# Redesigning a nanobody against an integron gene cassette protein

The target is a bacterial integron gene cassette protein.

Target sequence: MLRKGPYLKKEWCIQVLENALRSEPQEGNRYRFWGPIVELEGRILRVITLEDKVTIHNAFPDRGFKP

Starting nanobody, numbered sequentially along the chain: DVQLVESGGGLVQPGGSLRLSCAASGRILSARIMGWFRQAPGKEREFVVAINRNGVTRDAVSLEGRFTISRDNAKNTVYLQINSLRPEDTAVYYCASLRLYLDRSGNPRFSVDYWGQGTLVTVSS

A model of the two together, with the target as the first chain:
Amino acid sequence: MLRKGPYLKKEWCIQVLENALRSEPQEGNRYRFWGPIVELEGRILRVITLEDKVTIHNAFPDRGFKP
Amino acid sequence: DVQLVESGGGLVQPGGSLRLSCAASGRILSARIMGWFRQAPGKEREFVVAINRNGVTRDAVSLEGRFTISRDNAKNTVYLQINSLRPEDTAVYYCASLRLYLDRSGNPRFSVDYWGQGTLVTVSS
Repeated sequence: MLRKGPYLKKEWCIQVLENALRSEPQEGNRYRFWGPIVELEGRILRVITLEDKVTIHNAFPDRGFKP
Repeated sequence: DVQLVESGGGLVQPGGSLRLSCAASGRILSARIMGWFRQAPGKEREFVVAINRNGVTRDAVSLEGRFTISRDNAKNTVYLQINSLRPEDTAVYYCASLRLYLDRSGNPRFSVDYWGQGTLVTVSS
């Protein structure tokens, strides 16, 4: 549900980027960040950024994330 | 009062390295994003690198990974390691506490809550 366009709020992505628990580089000079969303009862969102590590490329829930 | 006090600046030769420190006092919360900015003569202050409370870092793409941030929460201190120094790195370096916000176009940006007073790094030509 949260992966469909208008259901993912950019404010949630900012929460993840600000409070990320882990980040990793990925292909294409992109970076992925994992963090909890307060409004989703702590559910983890994966946010993917461009090379600057700030500009949002994509985001979706990640139920498989291990702290 | 909240204070950020930078130290470690000075004169270095090209190719050298330098470690800057930023000691926080007052009510700076360890949960904040901490970061470094710099301002070269005649230029705008620019973002260098940041670290969140969990140790996750962000750096400016243009700086080619020569700048490494770390933090020691027990000492309420943030460090900036600068390697392979170049004359273009000559600037006043500022410690800052940060948050992210969305600008009017919906793009994430850093906002600075507190600035340090700055420490001068001069790289001889």

All structures and binding outcomes here are computed, not measured.

## L100K

Problem: Leu100 in the binder's CDR3 loop rests against target Ile14, Leu17 and Glu18, and its backbone hydrogen-bonds to Glu18. What does L100K do?

Solution: The design is predicted to bind far more weakly and has no reliable pose. Lysine probably puts a charge against the hydrophobic face of the target helix.

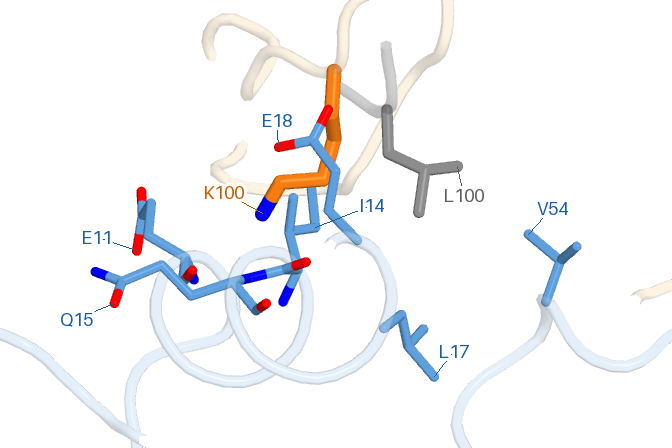
L100K overlaid on the earlier pose, with the old side chain gray, the new one orange and target residues, including Ile14, Leu17 and Glu18, blue. Dashes in these pictures mark polar contacts in a single prediction; the text follows the consensus of the predictions, so the two can differ.

## R99Y and F110P

Problem: In CDR3, Arg99 grazes target Glu18 and Phe110 leans on target Val54. How do R99Y and F110P fare together?

Solution: They are expected to hurt badly. Tyr99 still grazes Glu18 and binder Pro108 gains target Leu17, but Pro110 has no lasting contact. Proline may distort the loop, though either substitution could be responsible.

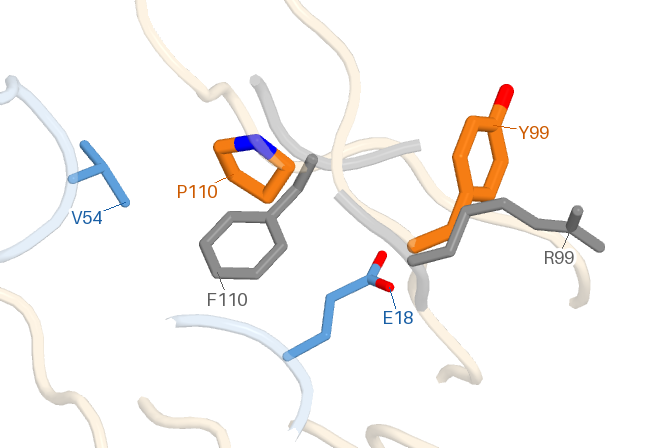
R99Y and F110P with target Glu18 and Val54.

## N52R

Problem: Asn52 in CDR2 hydrogen-bonds to the target backbone at Glu18 and Ala20. What follows from N52R?

Solution: Predicted binding is much weaker. Arg52 bonds instead to the backbone of target Leu17 and Lys53. The pose shifts, and binder Asn54 trades its bonds to the target backbone for other contacts. Arginine seems too long for the original arrangement.

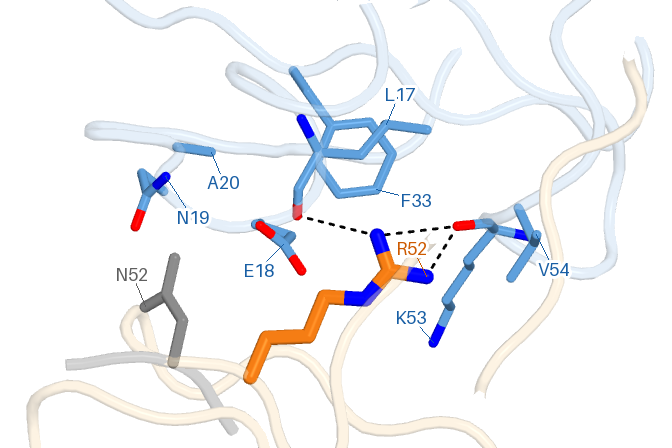
N52R with target Leu17, Glu18, Ala20 and Lys53.

## I28T and T57V

Problem: Neither Ile28 in CDR1 nor Thr57 in CDR2 touches the target consistently. Do I28T and T57V matter?

Solution: The pair is expected to help, and this design becomes the parent sequence, the base for further substitutions. Neither new residue makes a lasting contact, so the contacts do not explain the gain, and neither can be credited alone.

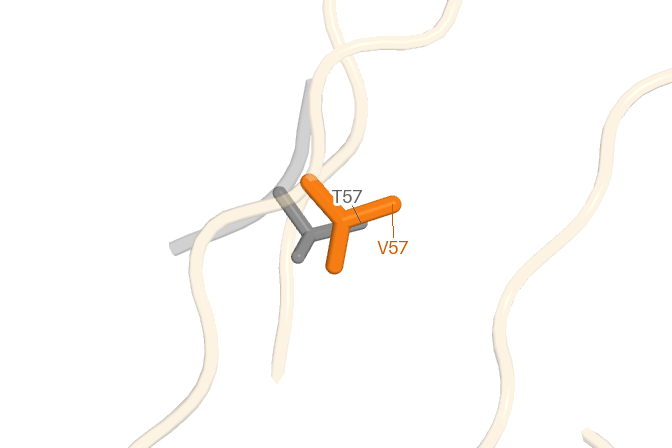
T57V, with no target residue close enough to show.

## L100I and P108L

Problem: Binder Leu100 sits against target Ile14, Leu17 and Glu18, while binder Pro108 meets target Ile14, Val54 and Ile56. What happens with L100I and P108L?

Solution: This design is predicted to bind much more weakly than the parent sequence. Both positions keep their partners and Leu108 adds Leu17, but in CDR2, Val56 loses target Phe33 and Arg58 loses part of its hold on target Leu17 and Lys53. Reshaping CDR3 may unseat the neighboring loop.

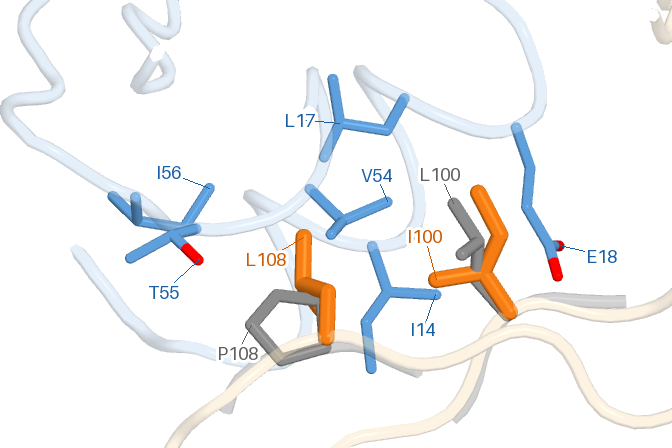
L100I and P108L with target Ile14, Leu17, Glu18, Val54 and Ile56.

## R104P

Problem: Arg104 in CDR3 has no regular partner on the target. How does R104P affect the design?

Solution: Predicted binding is essentially unchanged, and the parent sequence stays. Pro104 also lacks a partner, and the loop apparently tolerates its stiffness.

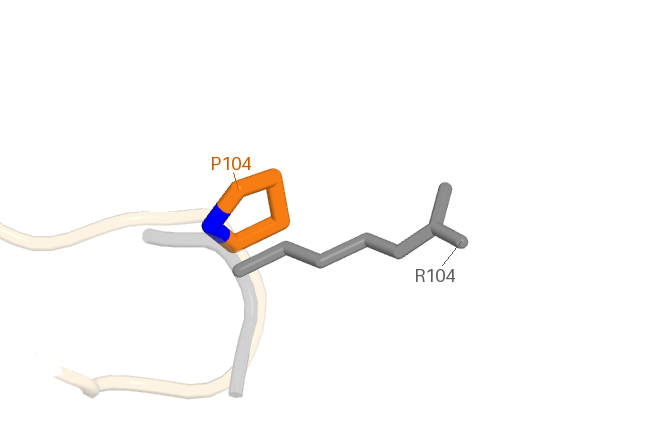
R104P, with no target residue in range.

## N52D

Problem: Binder Asn52 bonds to the backbone of target Glu18 and Ala20. What if N52D turns its amide into a carboxylate?

Solution: The substitution is expected to hurt greatly, and no dependable pose emerges. Aspartate matches asparagine in size but cannot donate side-chain hydrogen bonds, which the target's backbone carbonyls probably need.

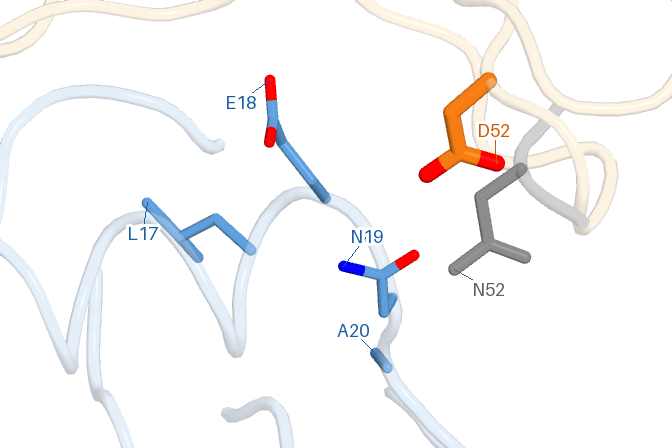
N52D with target Leu17, Glu18, Asn19 and Ala20.

## I33P and S105R

Problem: Ile33 in CDR1 lies against target Glu18, and Ser105 in CDR3 brushes target Lys10. What do I33P and S105R bring?

Solution: The design is predicted to bind more weakly. Pro33 still meets Glu18, binder Arg32 gains a salt bridge to it, and Arg105 has no persistent contact. These contacts leave the decline unexplained.

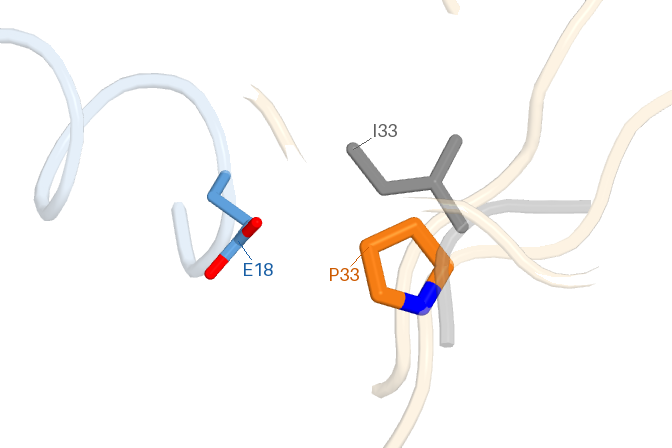
I33P with target Glu18.

## R53E

Problem: Arg53 in CDR2 only skims target Asn19. What comes of reversing its charge with R53E?

Solution: Modelled binding weakens sharply, and the pose is uncertain. Repulsion from nearby target Glu18 is one possible cause.

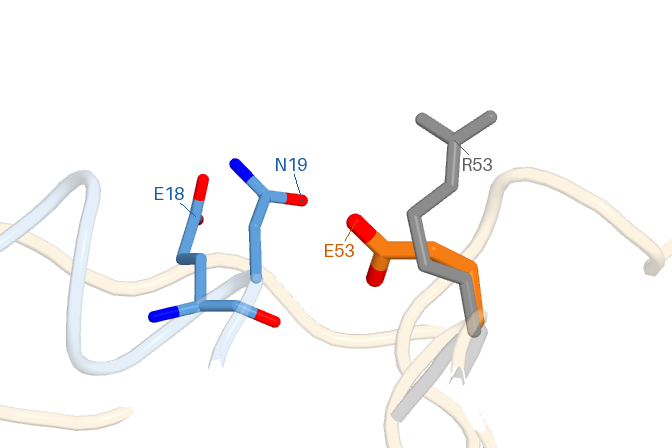
R53E overlaid on the parent's pose, with target Glu18 and Asn19.

## D59E and L100S

Problem: Asp59 in CDR2 forms a salt bridge and a backbone hydrogen bond with target Lys53, while binder Leu100 covers target Ile14, Leu17 and Glu18. How do D59E and L100S fare?

Solution: Together they are expected to hurt severely, leaving no trustworthy pose. Serine is probably too small and polar for the helix face, though the longer glutamate may also contribute.

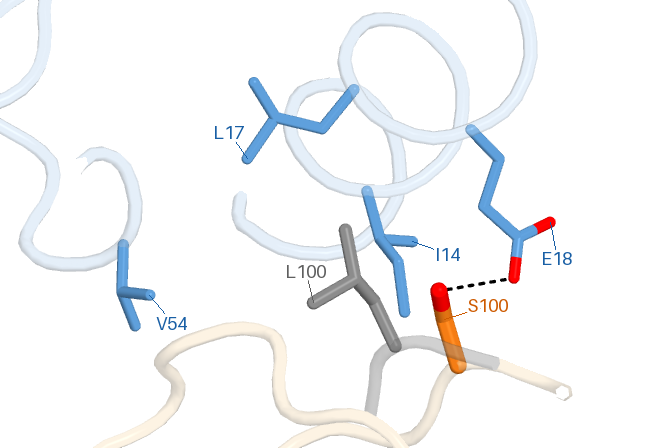
L100S with target Ile14, Leu17, Glu18 and Val54.

## R53Y and D59Y

Problem: Binder Arg53 lightly touches target Asn19, and binder Asp59 pairs with target Lys53. What is the effect of R53Y and D59Y?

Solution: Far weaker binding is predicted, with no settled pose. Tyrosine cannot replace the salt bridge, but losing Arg53 may matter too, as R53E suggests.

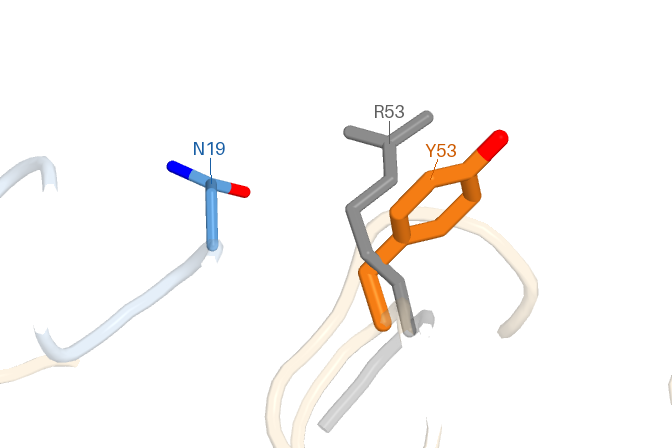
R53Y with target Asn19.

## N54T

Problem: Asn54 in CDR2 hydrogen-bonds to the backbone of target Asn19 and Ala20 and touches target Leu21. What does N54T change?

Solution: The design is predicted to bind much more weakly. Thr54 keeps only the bond to Ala20, probably because its short, branched side chain lacks the amide's reach.

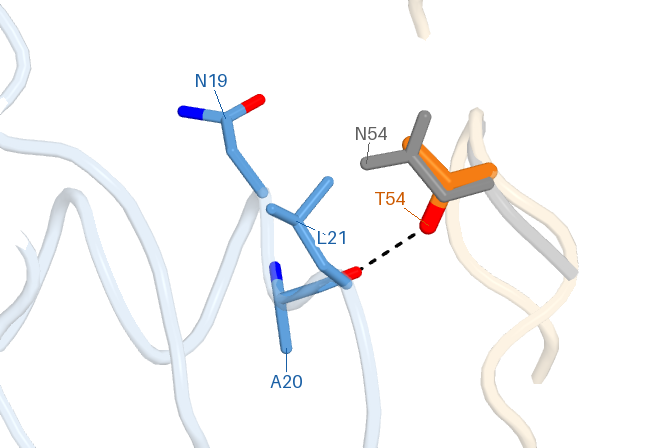
N54T with target Asn19, Ala20 and Leu21.

## F110L

Problem: Phe110 in CDR3 rests on target Val54. How does F110L compare with the parent sequence?

Solution: It is expected to make little difference and is not kept. Leu110 has no stable contact, and binder Leu100 loses target Ile14 and its hydrogen bond to target Glu18. The aromatic ring nevertheless appears dispensable.

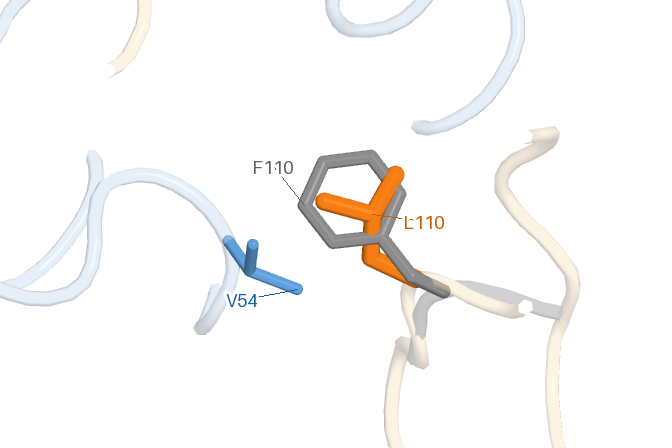
F110L with target Val54.

## R99N and L102F

Problem: In CDR3, Arg99 grazes target Glu18, and Leu102 nestles against target Lys10, Glu11 and Ile14. Where do R99N and L102F lead?

Solution: Predicted binding falls steeply. Asn99 still grazes Glu18, Phe102 loses Glu11, and binder Pro108 swaps target Ile14 for Leu17. The ring may fit the helix poorly, although replacing Arg99 could also be costly.

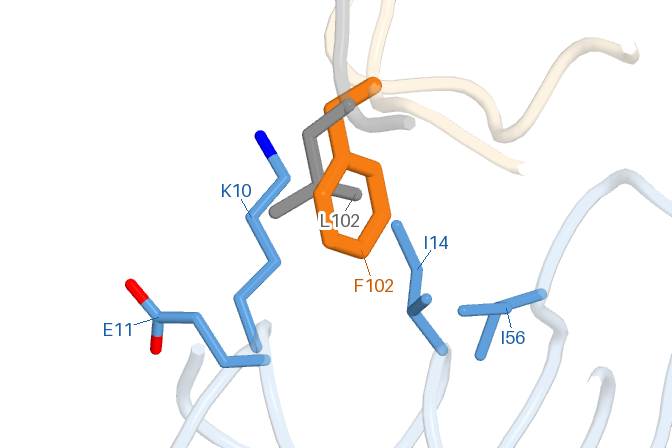
L102F with target Lys10, Glu11, Ile14 and Ile56.

## R58W

Problem: Arg58 in CDR2 lies against target Leu17, Phe33 and Lys53, hydrogen-bonding to the backbone of Leu17 and Lys53. What does R58W do?

Solution: The design is predicted to bind more tightly and becomes the parent sequence. Trp58 keeps the packing partners and the bond to Lys53. Binder Asn107 gains target Thr55 and Ile56, and binder Pro108 trades target Val54 for Leu17. Meanwhile, binder Val56 loses target Leu21, and binder Asp59 its backbone bond to Lys53. The indole probably suits this largely hydrophobic patch while removing a positive charge beside the lysine.

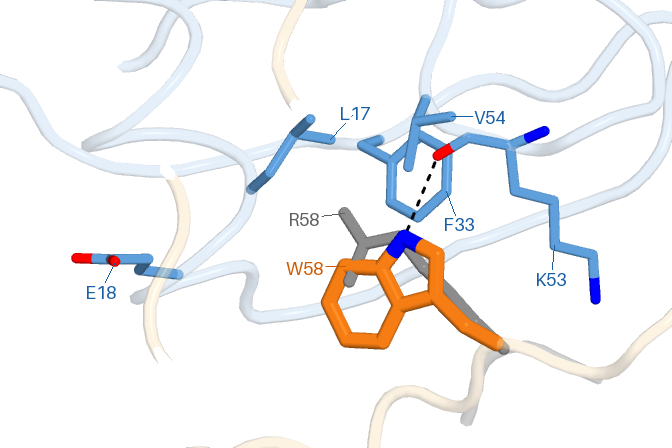
R58W with target Leu17, Phe33 and Lys53.

## I33L

Problem: Ile33 in CDR1 sits against target Glu18. What happens when I33L moves its branch point?

Solution: Expected binding stays about level, so the parent sequence is retained. Leu33 only brushes Glu18, while binder Asn52 and Asn54 gain packing against target Glu18 and Ala20 respectively, perhaps compensating.

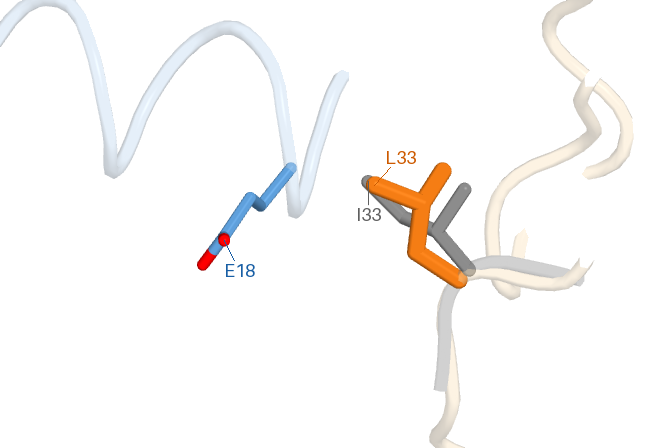
I33L with target Glu18.

## I28T, T57V and R58W together

The best design carries these substitutions and is predicted to bind more tightly than the start, with a confidently modelled interface.

Final sequence: DVQLVESGGGLVQPGGSLRLSCAASGRTLSARIMGWFRQAPGKEREFVVAINRNGVVWDAVSLEGRFTISRDNAKNTVYLQINSLRPEDTAVYYCASLRLYLDRSGNPRFSVDYWGQGTLVTVSS

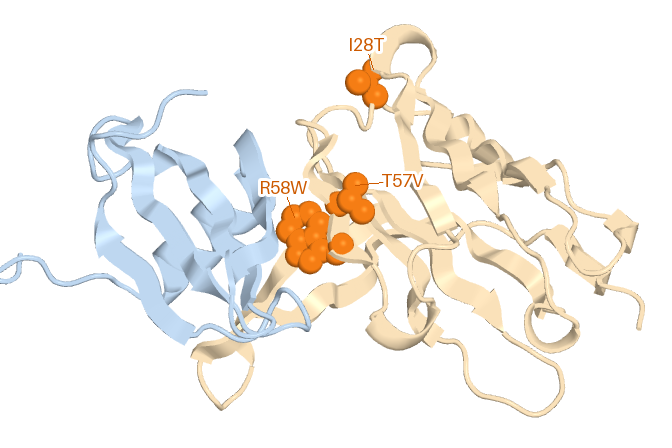
The final complex, with the target pale blue, the binder pale orange and the I28T, T57V and R58W side chains as orange spheres.

## What this target wants from a binder

The predictions favor hydrophobic cover for the target helix around Ile14 and Leu17, supplied by binder Leu100, Leu102 and Pro108. Next to it, they favor tryptophan over arginine at binder position 58, against target Leu17, Phe33 and Lys53.

They also favor precise polar contacts from CDR2. The amides of Asn52 and Asn54 bond to the target backbone from Glu18 to Ala20, and Asp59 pairs with target Lys53. In the final model, binder Arg53 hydrogen-bonds to target Asn19, and binder Asn107 and Arg109 engage the target loop spanning Asp52 to Ile56.

The clearest things to avoid in the binder are lysine at 100, arginine or aspartate at 52, glutamate at 53 and threonine at 54. Evidence against changing positions 59, 99, 102 and 108 is less direct because it comes from paired substitutions, as does the support for Thr28 and Val57. Binder positions 33, 104 and 110 each tolerate a substitution, but with no predicted gain.